The binder covers a face of the RNA-binding protein KhpA, from unclassified Elusimicrobiota, where helices and the edge of a sheet present both charged and hydrophobic side chains. All structures and binding outcomes here are computer predictions, with no laboratory measurement behind them.

The target, possibly one domain of the protein: MKELVEYIVKSLVDNSKEVNISIDDSEIGKVIKIKVDDSDKGRIIGKQGKIIKAIRQVVAAAATKKNEKYRVEVLE

The starting antibody Fv: VH: EVQLQQFGAELVKPGASVKISCKASGYTFIDYDLDWVKQSHGKSLEWIGDIDPDAGEAVYNQKFKGKATLTVDKSSSTAYMELRSLTSEDTAIYYCARAWDGYFQHWGQGTSVTVSS VL: DIVMTQSPSSLSVSAGEKVTMSCKSSQSILDIDTDEYDLAWYQQKPGQPPKLLISGASTRASGVPDRFTGSGSGTDFTLTISSVQAEDLAVYYCQNNGDDINTFGAGTKLELK

Modelled complex:
């Protein structure tokens, strides 16, 4: 999962060296945390959140195949 | 640091219009939508609408169509909301907010609009 | 439109007590494509703008203490404060921000005895 999200995010940003993907366990499941350079944050969110929603859809599909549940958060 | 600067008070007469501002800094203005939220004294928050600063396109809560007009000035990184045909029901604090992943993480301090004769 | 109903309208508790407040949506707010809920909780202290506490029904915003917990699914959501502190005196709002529609609950006012 981490590698999948990292690949997608690095393809979307200008500053791929600043991309950091981590997965934390929480009370309700696993949370994928996306950190990018400040100048790239808008690209990851996208207009009206369309890009981050698409990333979440890919994650949800991949997680279903593994019988896992993930949430996706873009770190400020 | 992301900041949304609003000025504190407007006193206006019924039937007039007011235009309030929200000056953004600390981020690329055209990359994020800006939202406006009304809060009447002792009442809940009401979403007025949002604006895409790049396209200048606004989406409104149906309740506020014809009452509010959202605009931007890209050169000054400033969003504006004009409220028309003011009545006492328009007396409220008006916030601008920048959405982060669909949630309002950055808020202005609000502009108090008081409509009195 | 989706209506967000909060209860109770106010709570009065002693410091250190656990509090639970409810937010109910008039219909399910699960995004079936992402398997996430578009639900937030905000804290508003007197004289201040609202502050984001919880996103995605259960994710704490940066800098929010562990005593704040968001939970729930479907139409029923809960904000819990495990041990209330004096600085928690505020009104708490839930918000549905799905699609292009933003709807807030009426708020729950937290007071200290």
């Amino acid at each position: 999962m981490k590698e999948l999200v990292e690949y997608i995010v690095k393809s979307l940003v200008d500053n791929s060296k600043e991309v950091n993907i981590s997965i934390d366990d929480s009370e309700i499941g696993k949370v994928i945390k996306i950190k990018v350079d400040d100048s790239d944050k808008g690209r990851i969110i996208g207009k009206q959140g369309k890009i981050i929603k698409a990333i979440r859809q890919v994650v949800a599909a991949a997680a279903t195949k593994k019988n896992e549940k993930y949430r996706v958060e873009v770190l400020e | 640091e992301v900041q949304l600067q609003q000025f504190g008070a407007e006193l206006v007469k019924p039937g007039a219009s007011v235009k309030i501002s929200c000056k953004a800094s600390g981020y690329t203005f055209i990359d994020y939508d800006l939202d406006w939220v009304k809060q009447s004294h002792g009442k809940s928050l009401e979403w007025i609408g949002d604006i895409d600063p790049d396209a200048g396109e606004a989406v409104y809560n149906q309740k506020f169509k014809g009452k509010a007009t959202l605009t931007v000035d890209k050169s000054s990184s400033t969003a504006y909301m004009e409220l028309r045909s003011l009545t006492s029901e328009d007396t409220a604090i008006y916030y601008c907010a920048r959405a982060w992943d669909g949630y309002f993480q950055h808020w202005g301090q609000g502009t108090s609009v008081t409509v009195s004769s | 439109d989706i209506v967000m109903t909060q209860s109770p309208s106010s709570l009065s508790v002693s410091a250190g007590e656990k509090v639970t407040m409810s937010c109910k949506s008039s219909q399910s707010i699960l995004d079936i494509d992402t398997d996430e809920y578009d639900l937030a909780w905000y804290q508003q202290k007197p004289g201040q703008p609202p502050k984001l506490l919880i996103s995605g029904a259960s994710t704490r915003a940066s800098g929010v203490p562990d005593r704040f917990t968001g939970s729930g699914s479907g139409t029923d959501f809960t904000l819990t404060i495990s041990s209330v502190q004096a600085e928690d005196l505020a009104v708490y709002y839930c918000q549905n921000n799905g699609d292009d529609i933003n709807t807030f609950g009426a708020g729950t006012k937290l007071e200290l005895k």

Binder residues carry H: or L: for the heavy or light chain, and target residues have no prefix. Numbering runs sequentially along each chain. Each variant is built on, and compared with, the working design, the best so far.

Would W to F at position H:100, with Y to R at H:103, outcompete the starting design?

Result: Yes, plausibly, and it becomes the working design. The smaller ring in CDR-H3 keeps tryptophan's packing against K41, I45, V74 and E76 and adds L75, while giving up a hydrogen bond to the V74 backbone. Neither residue at H:103 makes steady contact. The ring may fit better, but the edits are not tested separately.

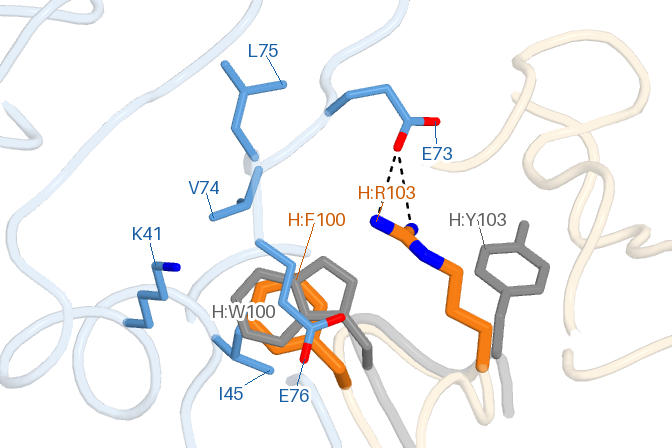
W to F at H:100 and Y to R at H:103 near I45, E73 and V74, with old side chains gray, new ones orange and target residues blue. In every panel, a dashed line is a polar contact in that particular model; the description keeps to bonds found in a majority of the models.

How do R to K at H:98 and T to V at L:34 rate?

Result: Harmful, most likely. Lysine keeps the positive charge but loses arginine's salt bridge to E76, perhaps for lack of reach. In CDR-L1, valine lies against R56 and Q57, where threonine touches K53 and R56.

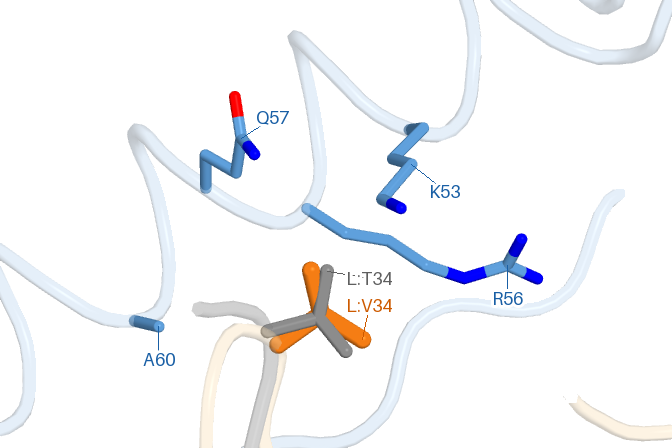
T to V at L:34, with K53, R56 and Q57.

True or false: Y to E at H:32, D to S at L:31 and S to G at L:58 together favor binding.

Result: False; predicted binding is about unchanged. H:32 remains peripheral, while the light-chain edits remove a salt bridge to K53 and a hydrogen bond to R71. New contacts from H:R103 to E73 and the V74 backbone may compensate.

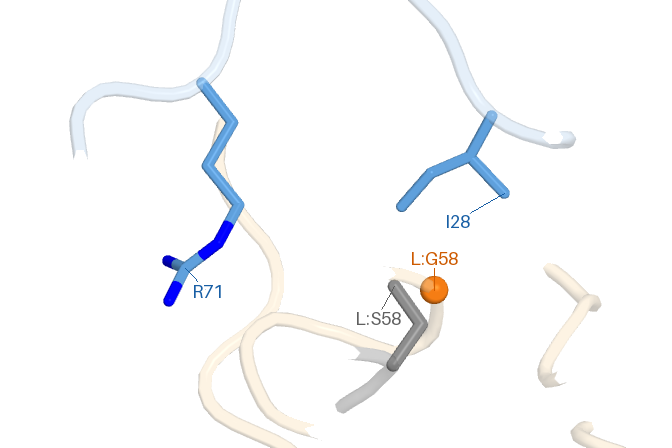
S to G at L:58, with I28 and R71.

Does a variant with D to E at L:33, D to Y at L:38 and S to A at L:55 bind more tightly or more loosely?

Result: More tightly, by prediction, and all three edits are carried forward. The longer L:E33 hydrogen-bonds to Q57, which aspartate only rests against. L:Y38 packs on R56 and hydrogen-bonds to it, where aspartate has no steady contact. Framework position L:55 still just grazes E73. Better reach plausibly outweighs the lost bridge from L:D31 to K53.

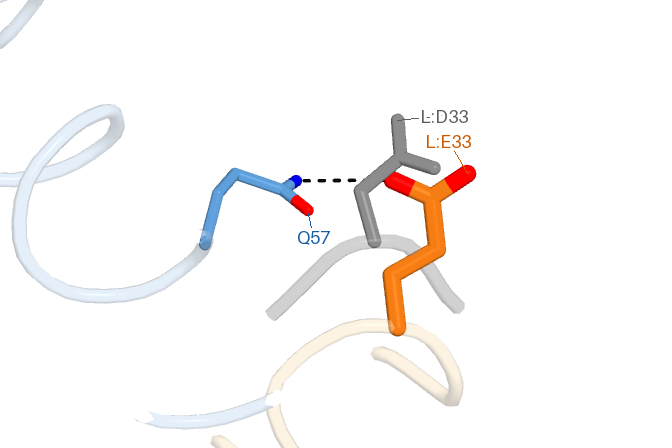
D to E at L:33, with Q57.

How does a variant with R to G at H:103, Y to R at L:38 and G to P at L:56 fare?

Result: It fares far worse in the prediction. H:103 loses its salt bridge to E73 and its bond to the V74 backbone. L:38 loses its hold on R56, whose charge may repel an arginine. Proline, lacking a backbone NH, does not keep glycine's backbone hydrogen bond to R71.

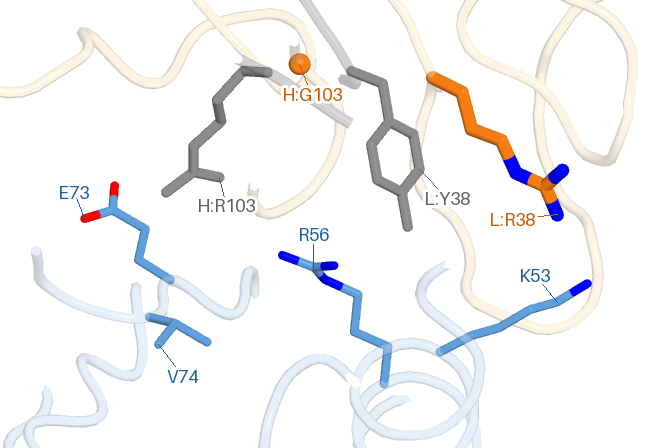
Y to R at L:38 and R to G at H:103, with R56, E73 and V74.

Do D to Y at H:101 and Y to D at L:38 improve binding?

Result: No, predicted binding is much worse, and no reliable bound arrangement emerges. Both original residues engage R56, H:D101 by a salt bridge and L:Y38 by packing and a hydrogen bond. Disturbing them together may remove an anchor.

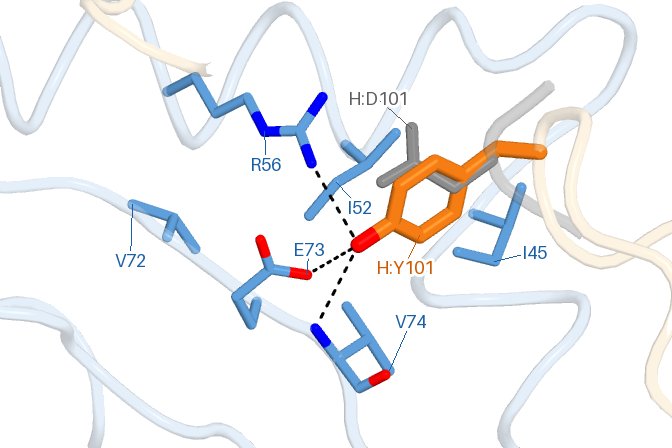
D to Y at H:101, with I45, I52 and R56.

Would F to K at H:100, D to N at H:101 and T to Y at L:34 outcompete the working design?

Result: No, the variant would plausibly lose by a wide margin, and its placement is too uncertain to give contacts. It puts a charge where a ring meets I45 and V74, neutralizes a partner of R56, and adds bulk beside R56 and Q57. Any of these could be responsible.

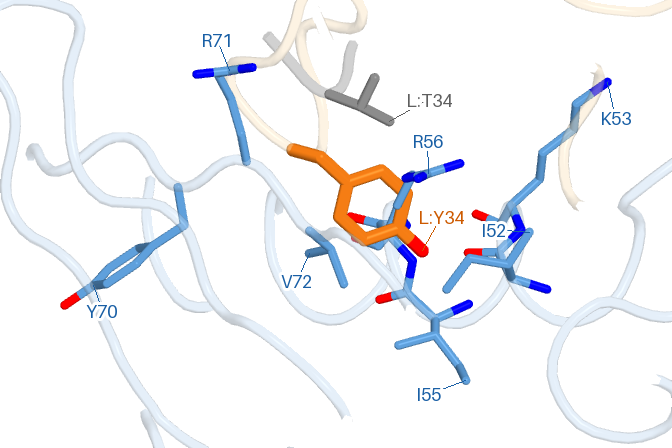
T to Y at L:34, laid onto the earlier design's pose, with K53, R56 and Q57.

How do D to Y at H:31, Y to W at H:32 and D to N at L:35 rate?

Result: Very harmful, most likely. H:Y31 gains a hydrogen bond to R43, and H:W32 spreads over K41, G42 and I45 but loses tyrosine's bond to the G42 backbone. L:N35 trades the K69 salt bridge for packing on R71. Bridges from H:R98 to E76 and H:R103 to E73 also vanish, suggesting that the larger CDR-H1 rings may unsettle CDR-H3.

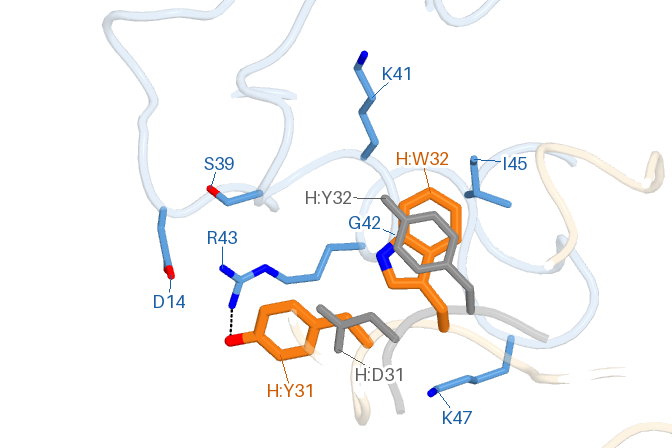
Y to W at H:32 and D to Y at H:31, with K41, G42, R43 and I45.

True or false: R to L at H:98 with D to E at L:35 favors binding.

Result: False; the pair is predicted to disfavor it strongly. Leucine cannot bridge to E76, and L:E35, though still acidic, leaves K69 for A60. This fits the earlier setback with lysine at H:98, although neither replacement is tested alone.

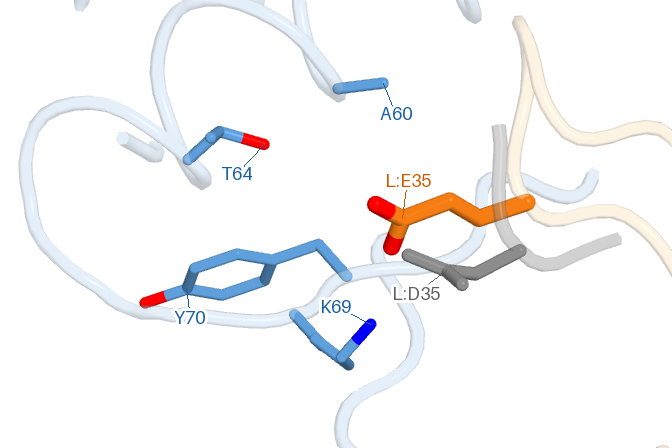
D to E at L:35, with A60 and K69.

Do Y to F at H:32 and G to F at H:102 make binding tighter or looser?

Result: Tighter, by prediction, and both join the working design. H:F32 gives up the hydrogen bond to G42 but packs on K41 and G42. H:F102 lies against G49 and K53, where glycine makes no steady contact. Glycine's exposed backbone and lysine's hydrocarbon stem can both accommodate a ring, which may explain the gain. H:D101 also meets I52 and L:D31 regains K53, while L:Y38 loses its hydrogen bond to R56.

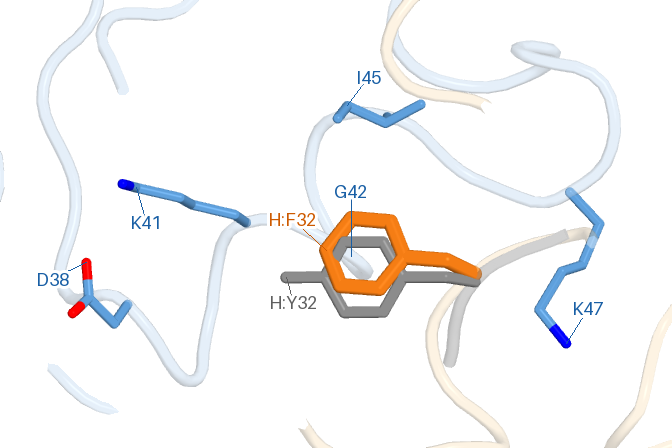
Y to F at H:32, with K41 and G42.

How does a variant with T to E at L:34, D to N at L:35 and S to D at L:58 fare?

Result: It is predicted to fare worse, despite new salt bridges from L:E34 to K53 and L:D58 to R71. L:N35 exchanges its bridge to K69 for packing and a bond to the Y70 backbone. L:E33 loses Q57 and L:E36 stops packing on R71, so the new pairings may come at their neighbors' expense.

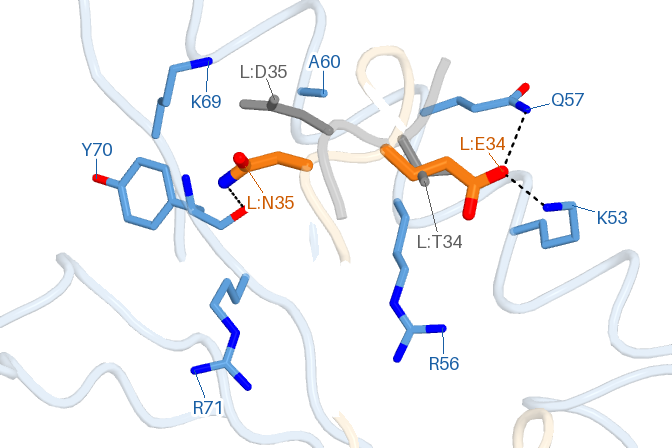
T to E at L:34 and D to N at L:35, with K53, K69 and Y70.

Do D to G at L:31 and S to G at L:58 improve binding?

Result: No, they make predicted binding much worse. The K53 bridge goes, as do light touches on I28 and R71 and the packing of L:Y38 on R56. An earlier design tolerates serine at L:31 alongside the same L:58 edit, so glycine may be loosening CDR-L1 as well as removing a charge.

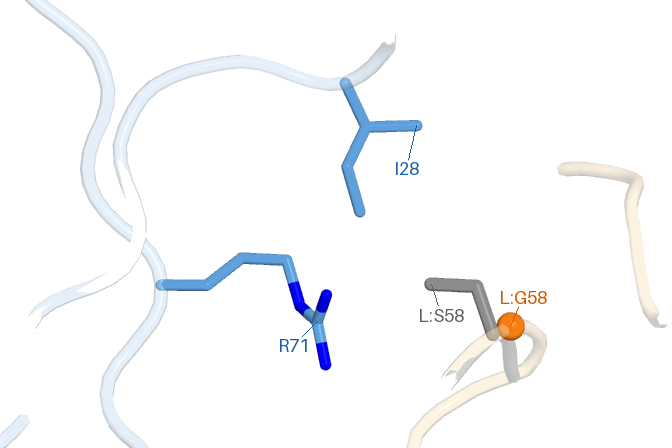
S to G at L:58, with I28 and R71.

Would D to T at H:101 with F to Y at H:102 outcompete the working design?

Result: No, it would plausibly lose badly. H:Y102 keeps the ring's packing and adds a bond to the G49 backbone. H:T101 touches I45 and V74 but gives up I52 and the R56 salt bridge. That bridge is the likelier cause, since every variant replacing H:D101 does far worse.

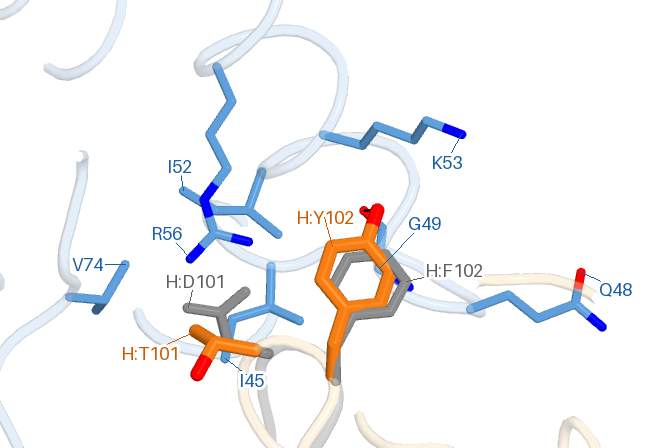
F to Y at H:102 and D to T at H:101, with G49, I52 and R56.

How do S to D at L:58, T to I at L:59 and A to Q at L:61 rate?

Result: Neutral, most likely, so the working design stands. L:D58 gains a salt bridge to R71, while isoleucine keeps threonine's packing on E73 but loses its hydrogen bonds to R71 and E73. L:Q61 only brushes E73. These CDR-L2 changes may cancel out.

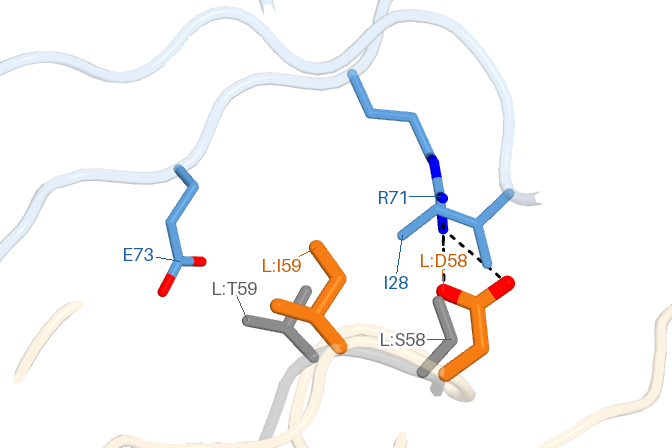
T to I at L:59 and S to D at L:58, with R71 and E73.

True or false: Q to S at H:105, T to E at L:34 and D to N at L:35 together favor binding.

Result: False; predicted binding is roughly unaffected, and the edits are set aside. The shorter serine loses glutamine's hydrogen bond to E76. L:E34 again bridges to K53 and L:N35 bonds to the Y70 backbone in place of bridging to K69. This time L:E36 gains a bridge to R71, which may offset the losses.

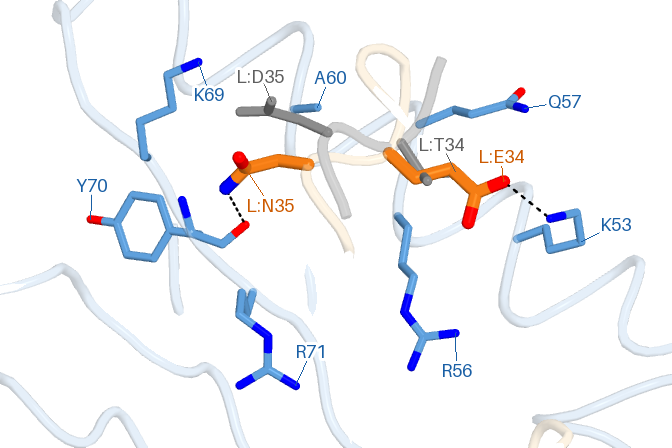
T to E at L:34 and D to N at L:35, with K53, K69 and Y70.

Do D to Y at H:33 and F to W at H:100 make binding tighter or looser?

Result: Looser, by prediction. H:Y33 packs on K47 and Q48 but loses aspartate's bond to the Q48 backbone. Tryptophan touches the same residues as phenylalanine, while light-chain packing on R56 and R71 thins. The outcome is consistent with a preference for the smaller ring, without establishing it.

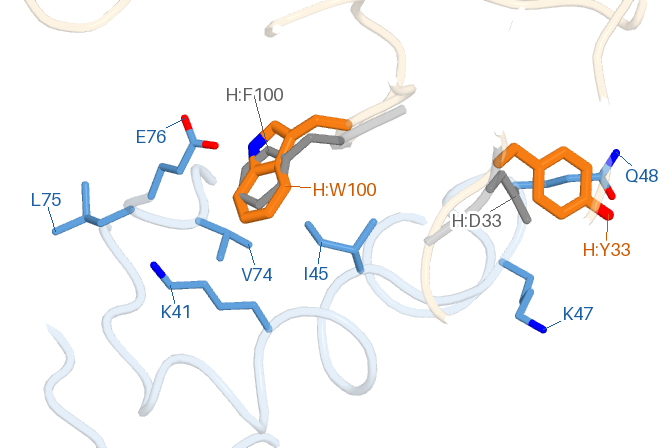
F to W at H:100 and D to Y at H:33, with I45, K47, Q48 and V74.

How does a variant with D to L at H:50 and D to M at L:31 fare?

Result: About equally in the prediction, and it is not adopted. In CDR-H2, leucine replaces a hydrogen bond to Q48 with packing. Methionine lies along K53 and R56 instead of forming the K53 salt bridge. Nonpolar contact with these long side chains seems an adequate substitute.

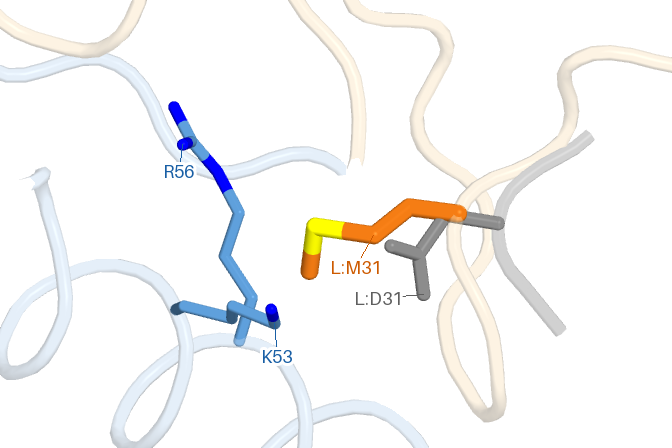
D to M at L:31, with K53 and R56.

Do D to E at H:33, L to F at L:30 and I to E at L:32 improve binding?

Result: No, they are predicted to be roughly neutral and are not kept. H:E33 holds the Q48 backbone bond and adds one to its side chain, but leaves K47, which H:D54 picks up. Neither light-chain position contacts the target steadily, before or after.

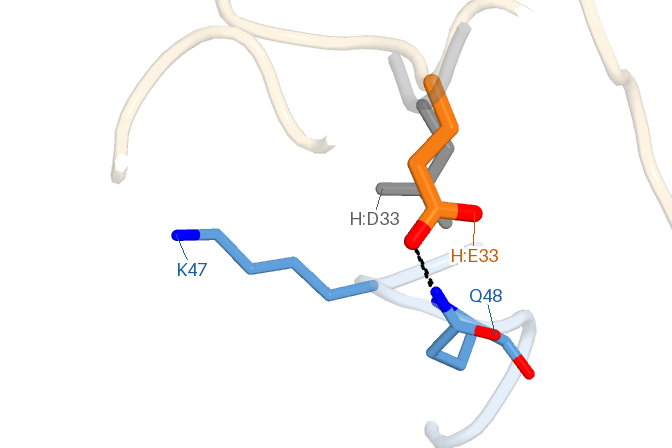
D to E at H:33, with K47 and Q48.

The best design overall has F at H:32, H:100 and H:102, R at H:103, E at L:33, Y at L:38 and A at L:55. It is predicted to bind far better than the start, through a confidently modelled interface.

Its sequence: VH: EVQLQQFGAELVKPGASVKISCKASGYTFIDFDLDWVKQSHGKSLEWIGDIDPDAGEAVYNQKFKGKATLTVDKSSSTAYMELRSLTSEDTAIYYCARAFDFRFQHWGQGTSVTVSS VL: DIVMTQSPSSLSVSAGEKVTMSCKSSQSILDIETDEYYLAWYQQKPGQPPKLLIAGASTRASGVPDRFTGSGSGTDFTLTISSVQAEDLAVYYCQNNGDDINTFGAGTKLELK

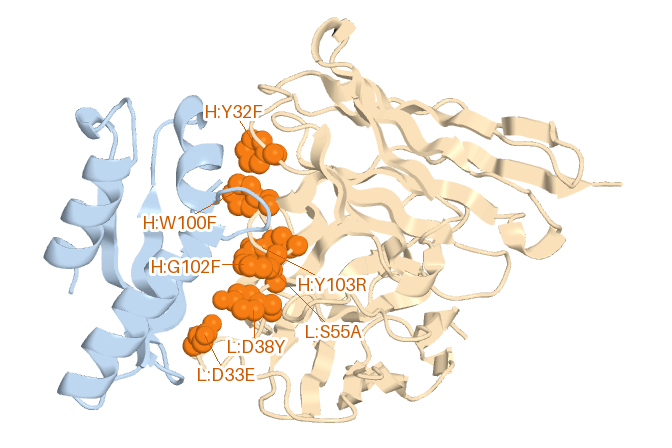
The final complex, with the target pale blue, the binder pale orange and side chains that differ from the start as orange spheres.

The predictions favor phenylalanine rings at H:100 over I45 and V74, at H:102 against G49 and K53, and at H:32 beside K41 and G42. They favor acids at H:101 and L:36 paired with R56, and tyrosine at L:38 packed against it. Around that center, they favor arginine at H:103 for E73, arginine retained at H:98 near E76, and hydrogen-bonding side chains at H:33 for Q48 and L:33 for Q57.

Since the edits come in groups, individual credit remains an inference. The changes to avoid appear to be losing the acid at H:101, putting a charge at H:100 or L:38, proline at L:56, glycine at L:31, and enlarging H:31 and H:32 together. Extra salt bridges to K53 or R71 bring no net predicted gain in the combinations tried.